# Tuning an antibody against RQC P-site tRNA stabilizing factor

The target is RQC P-site tRNA stabilizing factor from Acidobacteriota.

Target sequence: MRLDLFLKASRLVLRRTVAQAMCDAGRVKVNGAVARSARSVQIGDEIALQRGERVLAVRILKVPTLRQTSRQEASTLYEILRSVETADESVI

Starting antibody Fv, numbered sequentially along each chain: VH: EVQLVESGGGLVQPGGSLRLSCATSGYTSNDDEMHWMRQAPGKGLEWVAGIELETGEKSYADSVKGRFTISVDKSKNTLYLQMNSLRAEDTAVYYCARDEFNYGDGDLSTIDVWGQGTLVTVSS VL: DIQMTQSPSSLSASVGDRVTITCRASQDIIKVLNWYQQKPGKAPKLLIYYANKLESGVPSRFSGSGSGTDYTLTISSLQPEDFATYYCQQDYNWPLTFGAGTKVEIK

A model of the two together, with the target as the first chain:
Amino acid sequence: MRLDLFLKASRLVLRRTVAQAMCDAGRVKVNGAVARSARSVQIGDEIALQRGERVLAVRILKVPTLRQTSRQEASTLYEILRSVETADESVI
Amino acid sequence: EVQLVESGGGLVQPGGSLRLSCATSGYTSNDDEMHWMRQAPGKGLEWVAGIELETGEKSYADSVKGRFTISVDKSKNTLYLQMNSLRAEDTAVYYCARDEFNYGDGDLSTIDVWGQGTLVTVSS
Amino acid sequence: DIQMTQSPSSLSASVGDRVTITCRASQDIIKVLNWYQQKPGKAPKLLIYYANKLESGVPSRFSGSGSGTDYTLTISSLQPEDFATYYCQQDYNWPLTFGAGTKVEIK
């Protein structure tokens, strides 16, 4: 599944347009590397998201087969590894 | 090529109702968003409402919340705006617009297609 | 809500002039910003999306730049068909919001 689709399906990002823009701005890393929106993701990948002053790092637990997911199902797609304020830190 | 055509505008009294339609010719993906925009005579552009086609999630400008309802009939490829409790300040040309999701690598979604507009006049 | 502050509100220019229009967002919108051209009685026409990407069929004299909160539309050499009103618009969050517009007039 494309990274931008996963970010939307998991509700880590609510609009796919914003998911694409975050990737283009270098605000999304997969396994420690800045990732393009079209990158394929799989179970076990680590995603780090920078949104303003916060970095959220998650591990993918499931990749959905349907693009549309319920709010409750969306939260089951990943586990949170860390959530930190990064006012003075670079993107993980 | 996608085209959007608005209809249903007209003259209406304050407190009245109208339903605007936006007929879509061509493809609309469930990844797209649809929006209503408006422009009062001699004024700038204002967003009125939006709907995400995949989820049906909707949002409204504060100025119309509780009075206007955005909806889509996917079987007819038609976007609607139900406008109730109309006021003089709702007088405007109303546009529908598509925020197209682009599938190309490195391409970004954008609001690329606008209709020609339909005039709504709210006057006694 | 994200406010878009556009300036100037109007300008007068001659054919061949370089024109610069600015737009400031009340928060970081990570370049999720469109520029439109509108002529009287017509729907807006997309010129620039994602702050700096030129829409297909738009002349290369149009360009966009900026990041964060500050964005600019530039017309490198104004043509007679470019006399219009220009709007910026953020597509980062709902409600979508527009700048107040810049009317470009013949000097």

All structures and binding effects here are computed, not measured.

## Step 1

Problem: Is predicted binding up, down or flat after heavy-chain D to N at position 32 and F to E at position 101, plus light-chain W to H at position 94?

Solution: Flat, so the starting design remains the parent. Heavy-chain N32 gains a hydrogen bond to target T17, and light-chain H94 adds one to target R15. Heavy-chain E101 trades packing against target R16 and Q20 for a salt bridge with R2. Salt bridges to target R15, R16 and R36 disappear elsewhere, perhaps cancelling the gains.

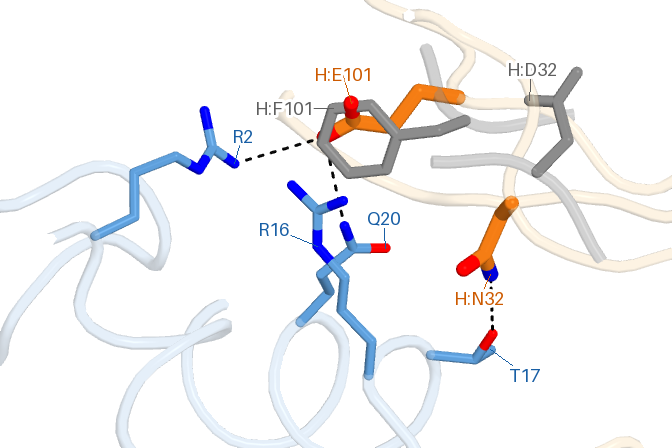
Heavy-chain F to E at position 101 and D to N at position 32 near target R2, R16 and T17, with the parent overlaid on the new pose (old side chains gray, new orange, target blue). The close-ups each come from a single predicted structure, whose polar contacts are dashed; the text goes by what most predictions agree on, which may be fewer bonds.

## Step 2

Problem: Do heavy-chain T to S at position 55 and S to T at position 109 gain or lose affinity?

Solution: Neither; predicted affinity is conserved, and the parent stays. Heavy-chain position 55 grazes target Q68 either way. Heavy-chain T109 keeps the packing against target T17 and adds a hydrogen bond, without evident benefit.

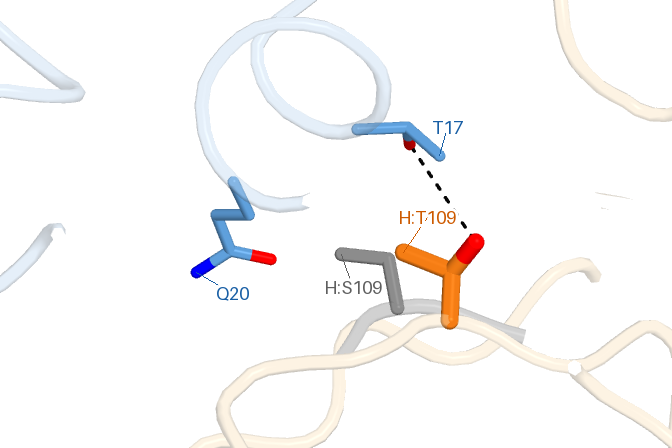
Heavy-chain S to T at position 109, beside target T17 and Q20.

## Step 3

Problem: Is binding better, worse or the same with heavy-chain D to T at position 99, plus light-chain I to L at position 30 and V to S at position 32?

Solution: Worse, by prediction, so the parent stays. The mutations remove an acid paired with target R15 and alter hydrophobic side chains near target A21. The variant cannot be placed reliably, leaving the cause open.

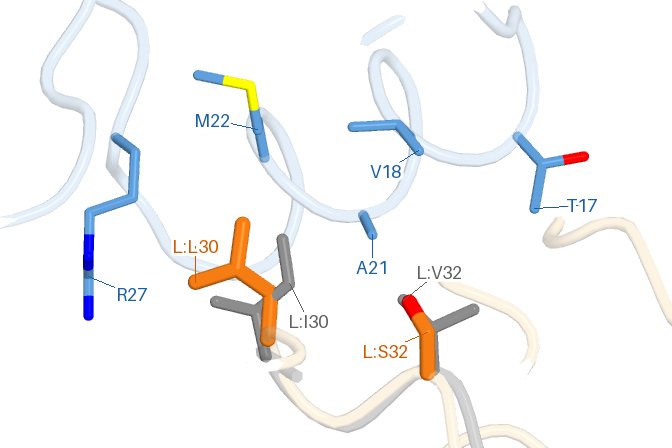
Light-chain I to L at position 30 and V to S at position 32, near target T17, A21 and M22.

## Step 4

Problem: Would heavy-chain E to Y at position 52, plus light-chain D to W at position 91 and Y to I at position 92, change binding?

Solution: Yes, it is predicted to weaken, and the parent is kept. In the parent, these acids pair with target K8 and R15, while light-chain Y92 rests against target V18. No dependable pose emerges, but bulky neutral rings plausibly suit those positive charges poorly.

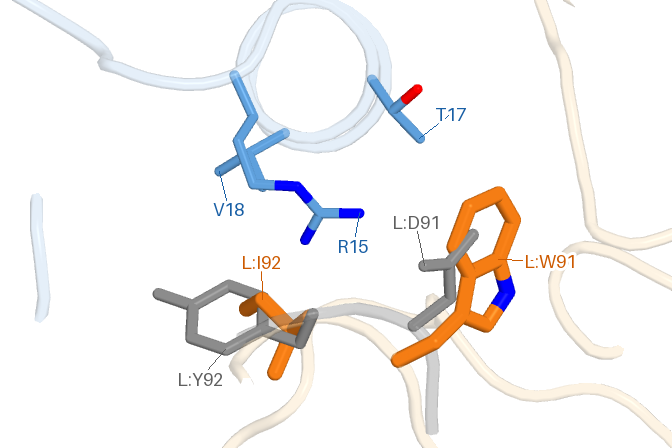
Light-chain D to W at position 91 and Y to I at position 92, near target R15 and V18.

## Step 5

Problem: Do heavy-chain F to Y at position 101 and light-chain D to E at position 28 loosen the binder's hold?

Solution: No, the modelled hold is essentially unaffected, and the parent stays. Heavy-chain Y101 preserves the ring packing and adds hydrogen bonds to target D4, R16 and Q20, while light-chain E28 still pairs with target R27. The new bonds may only repay the cost of displacing water.

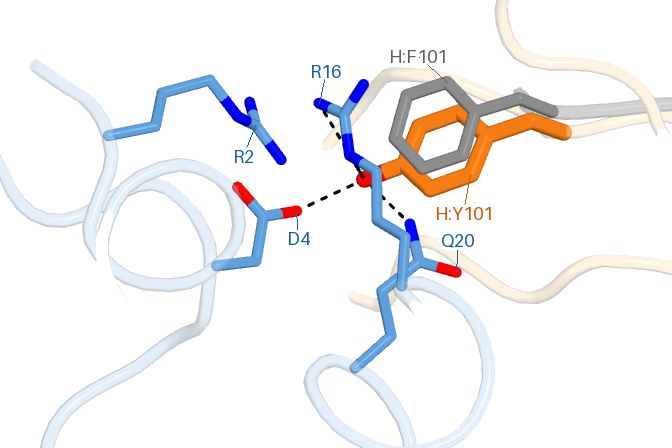
Heavy-chain F to Y at position 101, among target D4, R16 and Q20.

## Step 6

Problem: Is heavy-chain T to N at position 55, with light-chain Y to F at position 50, affinity-enhancing, affinity-reducing or neutral?

Solution: Neutral in the prediction, so neither is kept. Heavy-chain N55 settles more closely against target Q68. Lacking the hydroxyl, light-chain F50 gives up the hydrogen bond to target D24 and lies against T17 and A21 instead.

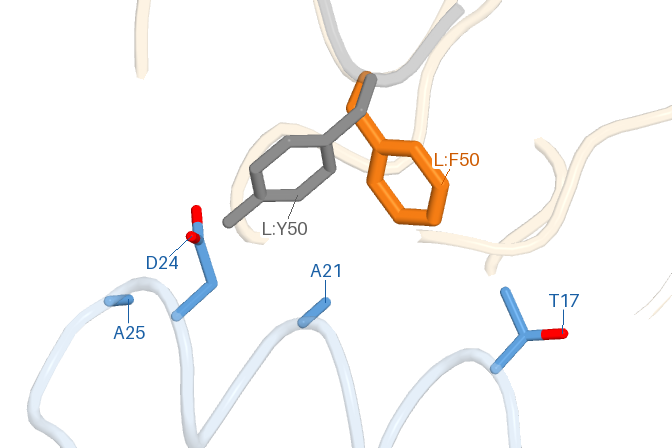
Light-chain Y to F at position 50, near target T17, A21 and D24.

## Step 7

Problem: Is binding up, down or flat after heavy-chain D to E at position 31 and E to D at position 54, plus light-chain V to L at position 32?

Solution: Predicted binding is up, making this the new parent. Heavy-chain position 54, previously marginal, now forms salt bridges with target K8 and R67 and a backbone hydrogen bond with Q68. The longer light-chain L32 reaches the target helix at T17, V18 and A21, and heavy-chain E57 gains a salt bridge to target R71. Together these apparently outweigh heavy-chain position 31 losing its bridges to target R16 and R67.

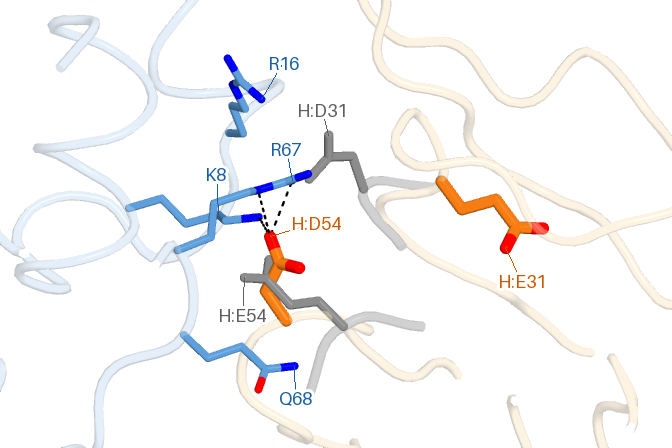
Heavy-chain E to D at position 54 and D to E at position 31, near target K8, R16 and R67.

## Step 8

Problem: Do heavy-chain E to W at position 52 and light-chain I to W at position 30 gain or lose affinity?

Solution: They lose predicted affinity and are dropped. Heavy-chain W52 forfeits the salt bridge to target K8. Light-chain W30 shifts from target A21 toward A25 and R27, and light-chain D28 loses its bridge to that arginine. Extra bulk seems a poor substitute for charge pairing.

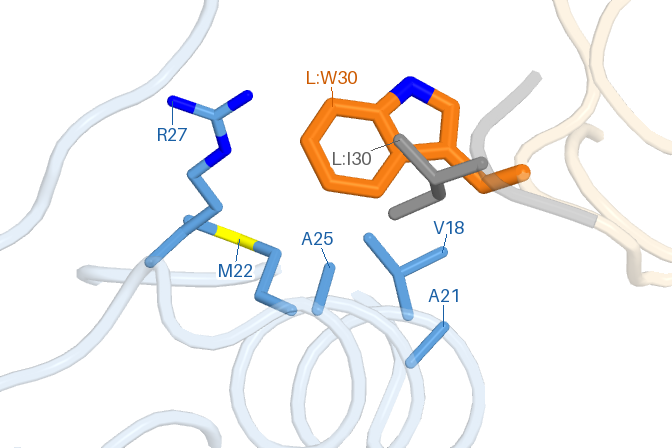
Light-chain I to W at position 30, near target M22, A25 and R27.

## Step 9

Problem: Is binding better, worse or the same with light-chain Y to D at position 50 and Y to R at position 92?

Solution: Far worse, as computed, so the parent stays. There is no trustworthy pose, but the parent's geometry suggests repulsion: an acid replaces the ring beside target D24, and an arginine replaces the ring beside target R15 and V18.

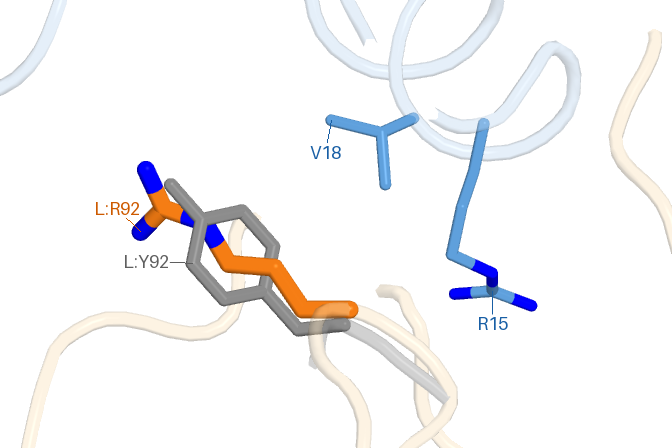
Light-chain Y to R at position 92, overlaid on the parent's pose near target R15 and V18.

## Step 10

Problem: Would heavy-chain F to M at position 101 and Y to F at position 103, plus light-chain Y to L at position 50, change binding?

Solution: Yes, modelled binding weakens, and none is kept. Heavy-chain M101 only brushes target R16 and Q20, where the ring sits snugly in the parent. Heavy-chain F103 loses hydrogen bonds to target R2 and R67, and light-chain L50 lets go of target A21 and D24. Any of these losses could contribute.

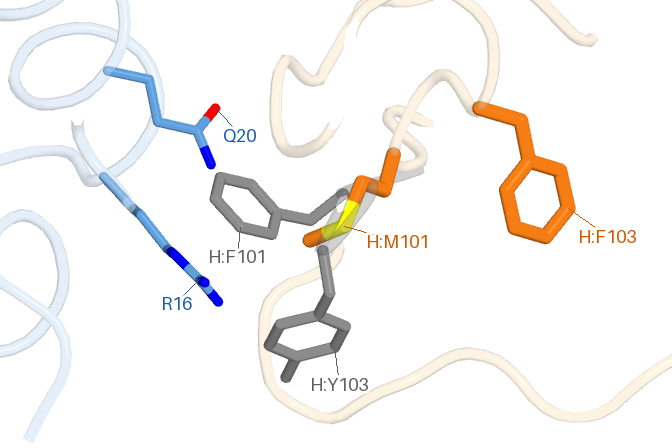
Heavy-chain F to M at position 101 and Y to F at position 103 near target R16 and Q20, with the parent overlaid on the new pose.

## Step 11

Problem: Do light-chain I to E at position 30 and W to Y at position 94 loosen the hold?

Solution: Yes, the predicted hold is greatly reduced, so the parent stays. The pose is unresolved, but a charge probably suits the nonpolar target A21 and M22 badly, and a smaller ring may cover target R15 less well.

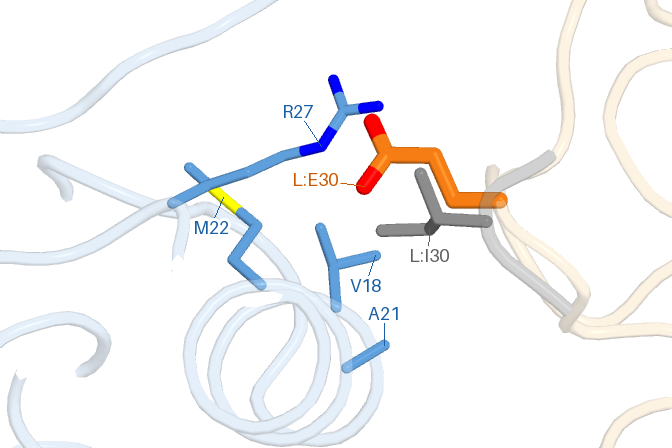
Light-chain I to E at position 30, near target A21 and M22.

## Step 12

Problem: Is heavy-chain L to G at position 53, with light-chain I to T at position 30, affinity-enhancing, affinity-reducing or neutral?

Solution: Affinity-reducing, by prediction, so both are discarded. Light-chain T30 keeps target A21 and hydrogen-bonds to R27, but loses M22. Heavy-chain G53 gives up a faint touch on target Q68 and may make its loop floppier.

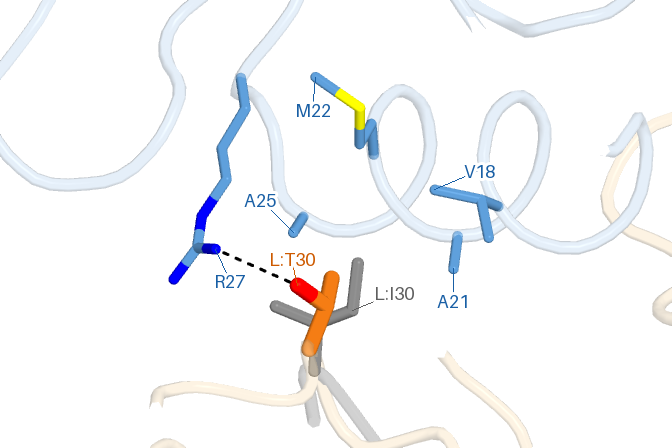
Light-chain I to T at position 30, near target A21, M22 and R27.

## Step 13

Problem: Is binding up, down or flat after heavy-chain D to S at position 54 and E to Y at position 57?

Solution: Computed binding is down, and the parent stays. Heavy-chain S54 offers just a hydrogen bond to target K8 in place of salt bridges to K8 and R67. Heavy-chain Y57 abandons target R11 and R71. This basic patch appears to favor acids.

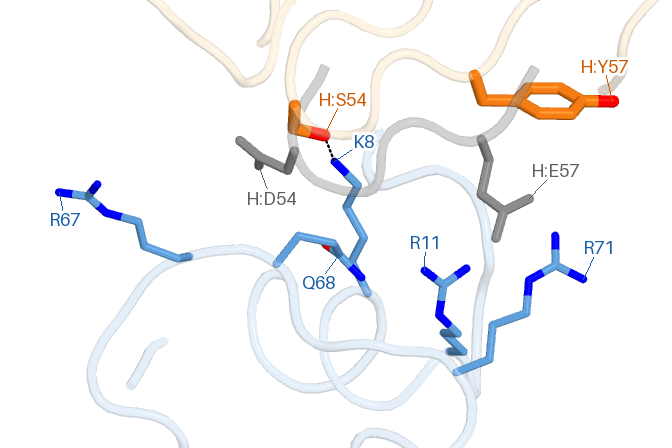
Heavy-chain D to S at position 54 and E to Y at position 57, near target K8, R11, R67 and R71.

## Step 14

Problem: Do heavy-chain Y to N at position 103 and D to N at position 105 gain or lose affinity?

Solution: Neither; expected affinity holds, and the parent stays. Heavy-chain N103 swaps hydrogen bonds with target R2 and R67 for one with R16, while heavy-chain N105 loses only a glancing contact with target A38. Heavy-chain E57 also parts from target R71, with no evident net cost.

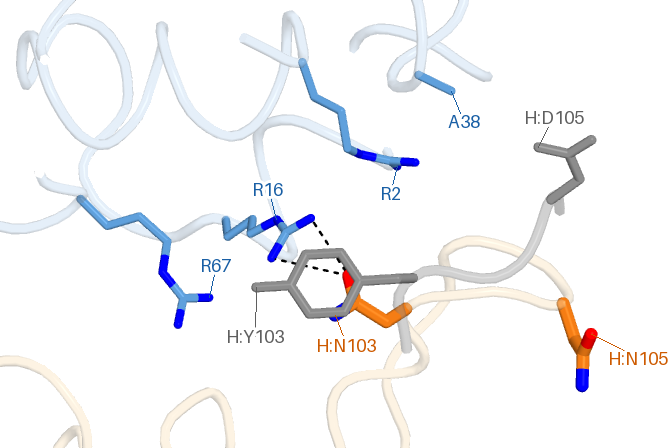
Heavy-chain Y to N at position 103 and D to N at position 105, near target R2, R16, A38 and R67.

## Step 15

Problem: Is binding better, worse or the same with heavy-chain T to N at position 55 and L to H at position 108?

Solution: Better, as predicted, and this becomes the parent. Where leucine leans on target Q20, heavy-chain H108 packs and hydrogen-bonds with target D24, taking over from light-chain Y50. Heavy-chain N55 leaves target R11 and only skims K8 and Q68. A hydrogen-bond donor facing an acid is a plausible explanation, though the histidine is not tested alone.

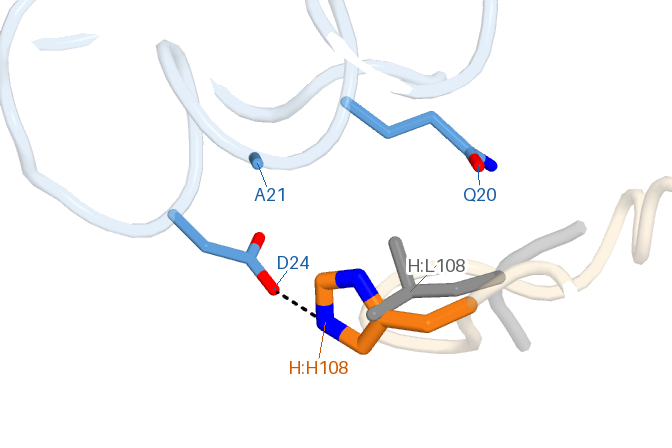
Heavy-chain L to H at position 108, near target Q20 and D24.

## Step 16

Problem: Would heavy-chain E to Q at position 31, plus light-chain L to Y at position 32 and D to N at position 91, change binding?

Solution: Yes, predicted binding is much weaker, so the parent stays. The amides neutralize acids that pair with target R16 and R15 in this parent, and tyrosine may crowd the target helix where leucine fits. Without a reliable pose, both explanations are inferences.

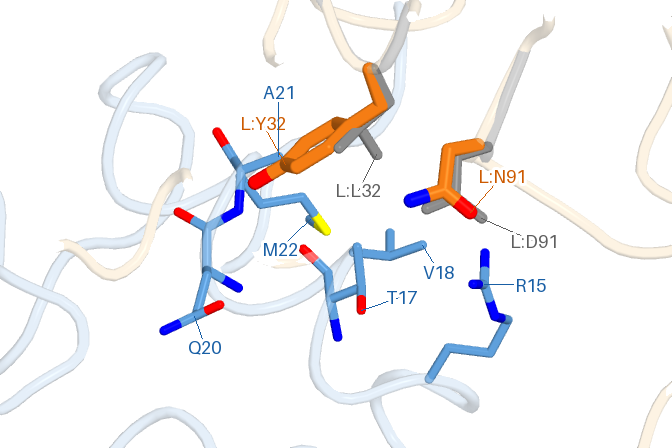
Light-chain L to Y at position 32 and D to N at position 91, overlaid on the parent's pose near target R15, T17, V18 and A21.

## Step 17

Problem: Do heavy-chain E to D at position 52 and D to E at position 107 loosen the hold?

Solution: No, the modelled hold becomes firmer, giving a new parent. The shorter heavy-chain D52 retains the salt bridge to target K8, and heavy-chain E107 turns a slight touch on target Q20 into a backbone hydrogen bond. Charge is unchanged, which suggests a better fit.

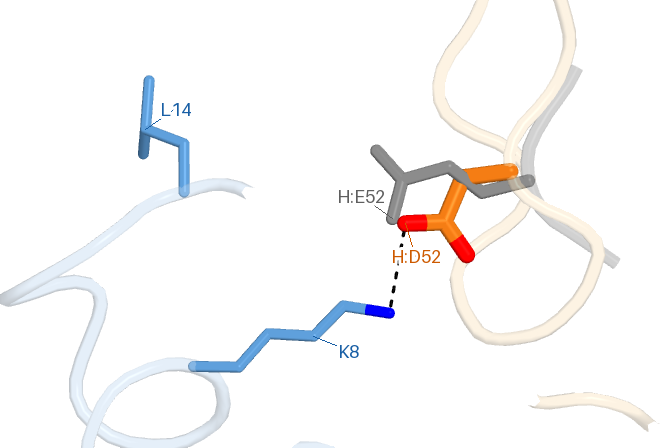
Heavy-chain E to D at position 52, near target K8 and L14.

## Step 18

Problem: Are heavy-chain D to V at position 99 and F to D at position 101 affinity-enhancing, affinity-reducing or neutral?

Solution: Together they are predicted to be neutral, and the parent stays. Heavy-chain V99 loses the salt bridge to target R15. Heavy-chain D101 exchanges ring packing for bridges to target R16 and R67, while heavy-chain E31 loses its own to R16. Other new bridges to target K8 and R67 may help offset the losses, which include hydrogen bonds to target T17 and Q20.

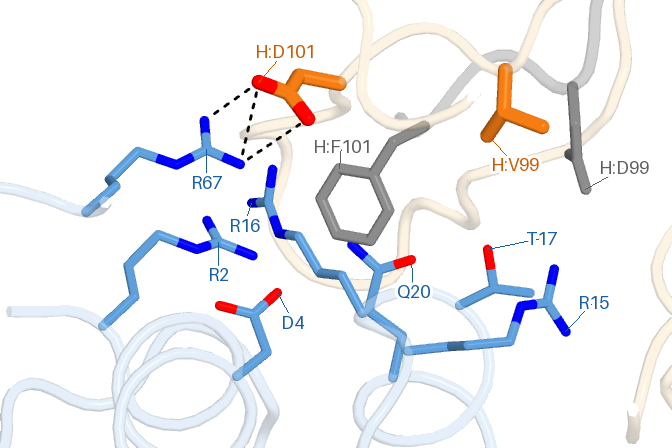
Heavy-chain F to D at position 101 and D to V at position 99, near target R15, R16 and R67.

## What the predictions favor

The best design comes from step 17 and carries the mutations of steps 7, 15 and 17. It is predicted to bind far better than the start, with moderate confidence in its modelled interface.

Final sequence: VH: EVQLVESGGGLVQPGGSLRLSCATSGYTSNEDEMHWMRQAPGKGLEWVAGIDLDNGEKSYADSVKGRFTISVDKSKNTLYLQMNSLRAEDTAVYYCARDEFNYGDGEHSTIDVWGQGTLVTVSS VL: DIQMTQSPSSLSASVGDRVTITCRASQDIIKLLNWYQQKPGKAPKLLIYYANKLESGVPSRFSGSGSGTDYTLTISSLQPEDFATYYCQQDYNWPLTFGAGTKVEIK

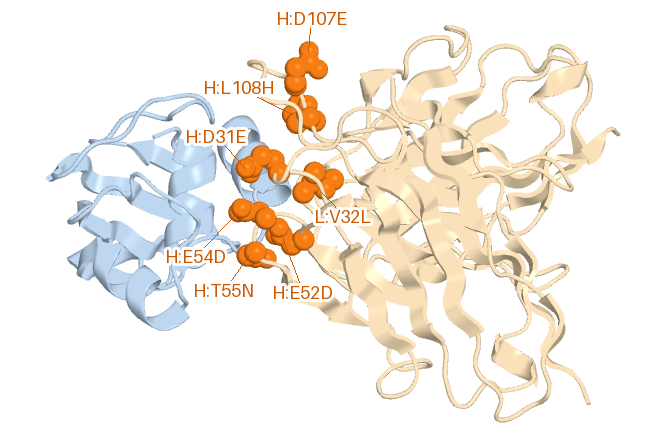
The final complex, with the target pale blue, the binder pale orange and the mutated side chains as orange spheres.

The predictions favor acids facing the target's basic residues. Heavy-chain D52, D54 and E57 serve the target patch of K8, R11 and R71, and light-chain D28 pairs with target R27. Heavy-chain E33 and D99 join light-chain D91 around target R15, although losing heavy-chain D99 is tolerated alongside a new acid at position 101.

Along the target helix, they favor medium-sized hydrophobic side chains at light-chain I30 and L32, with a donor such as heavy-chain H108 facing target D24. The rings of light-chain Y92 and W94 cover target V18 and R15. Heavy-chain position 101 is more permissive, with aromatic and acidic versions faring similarly in the combinations tried.

The predictions disfavor replacing paired acids with bulky rings, making light-chain position 30 polar or oversized, and placing like charges beside target R15 or D24. Because every step combines mutations, these preferences for individual positions remain inferences.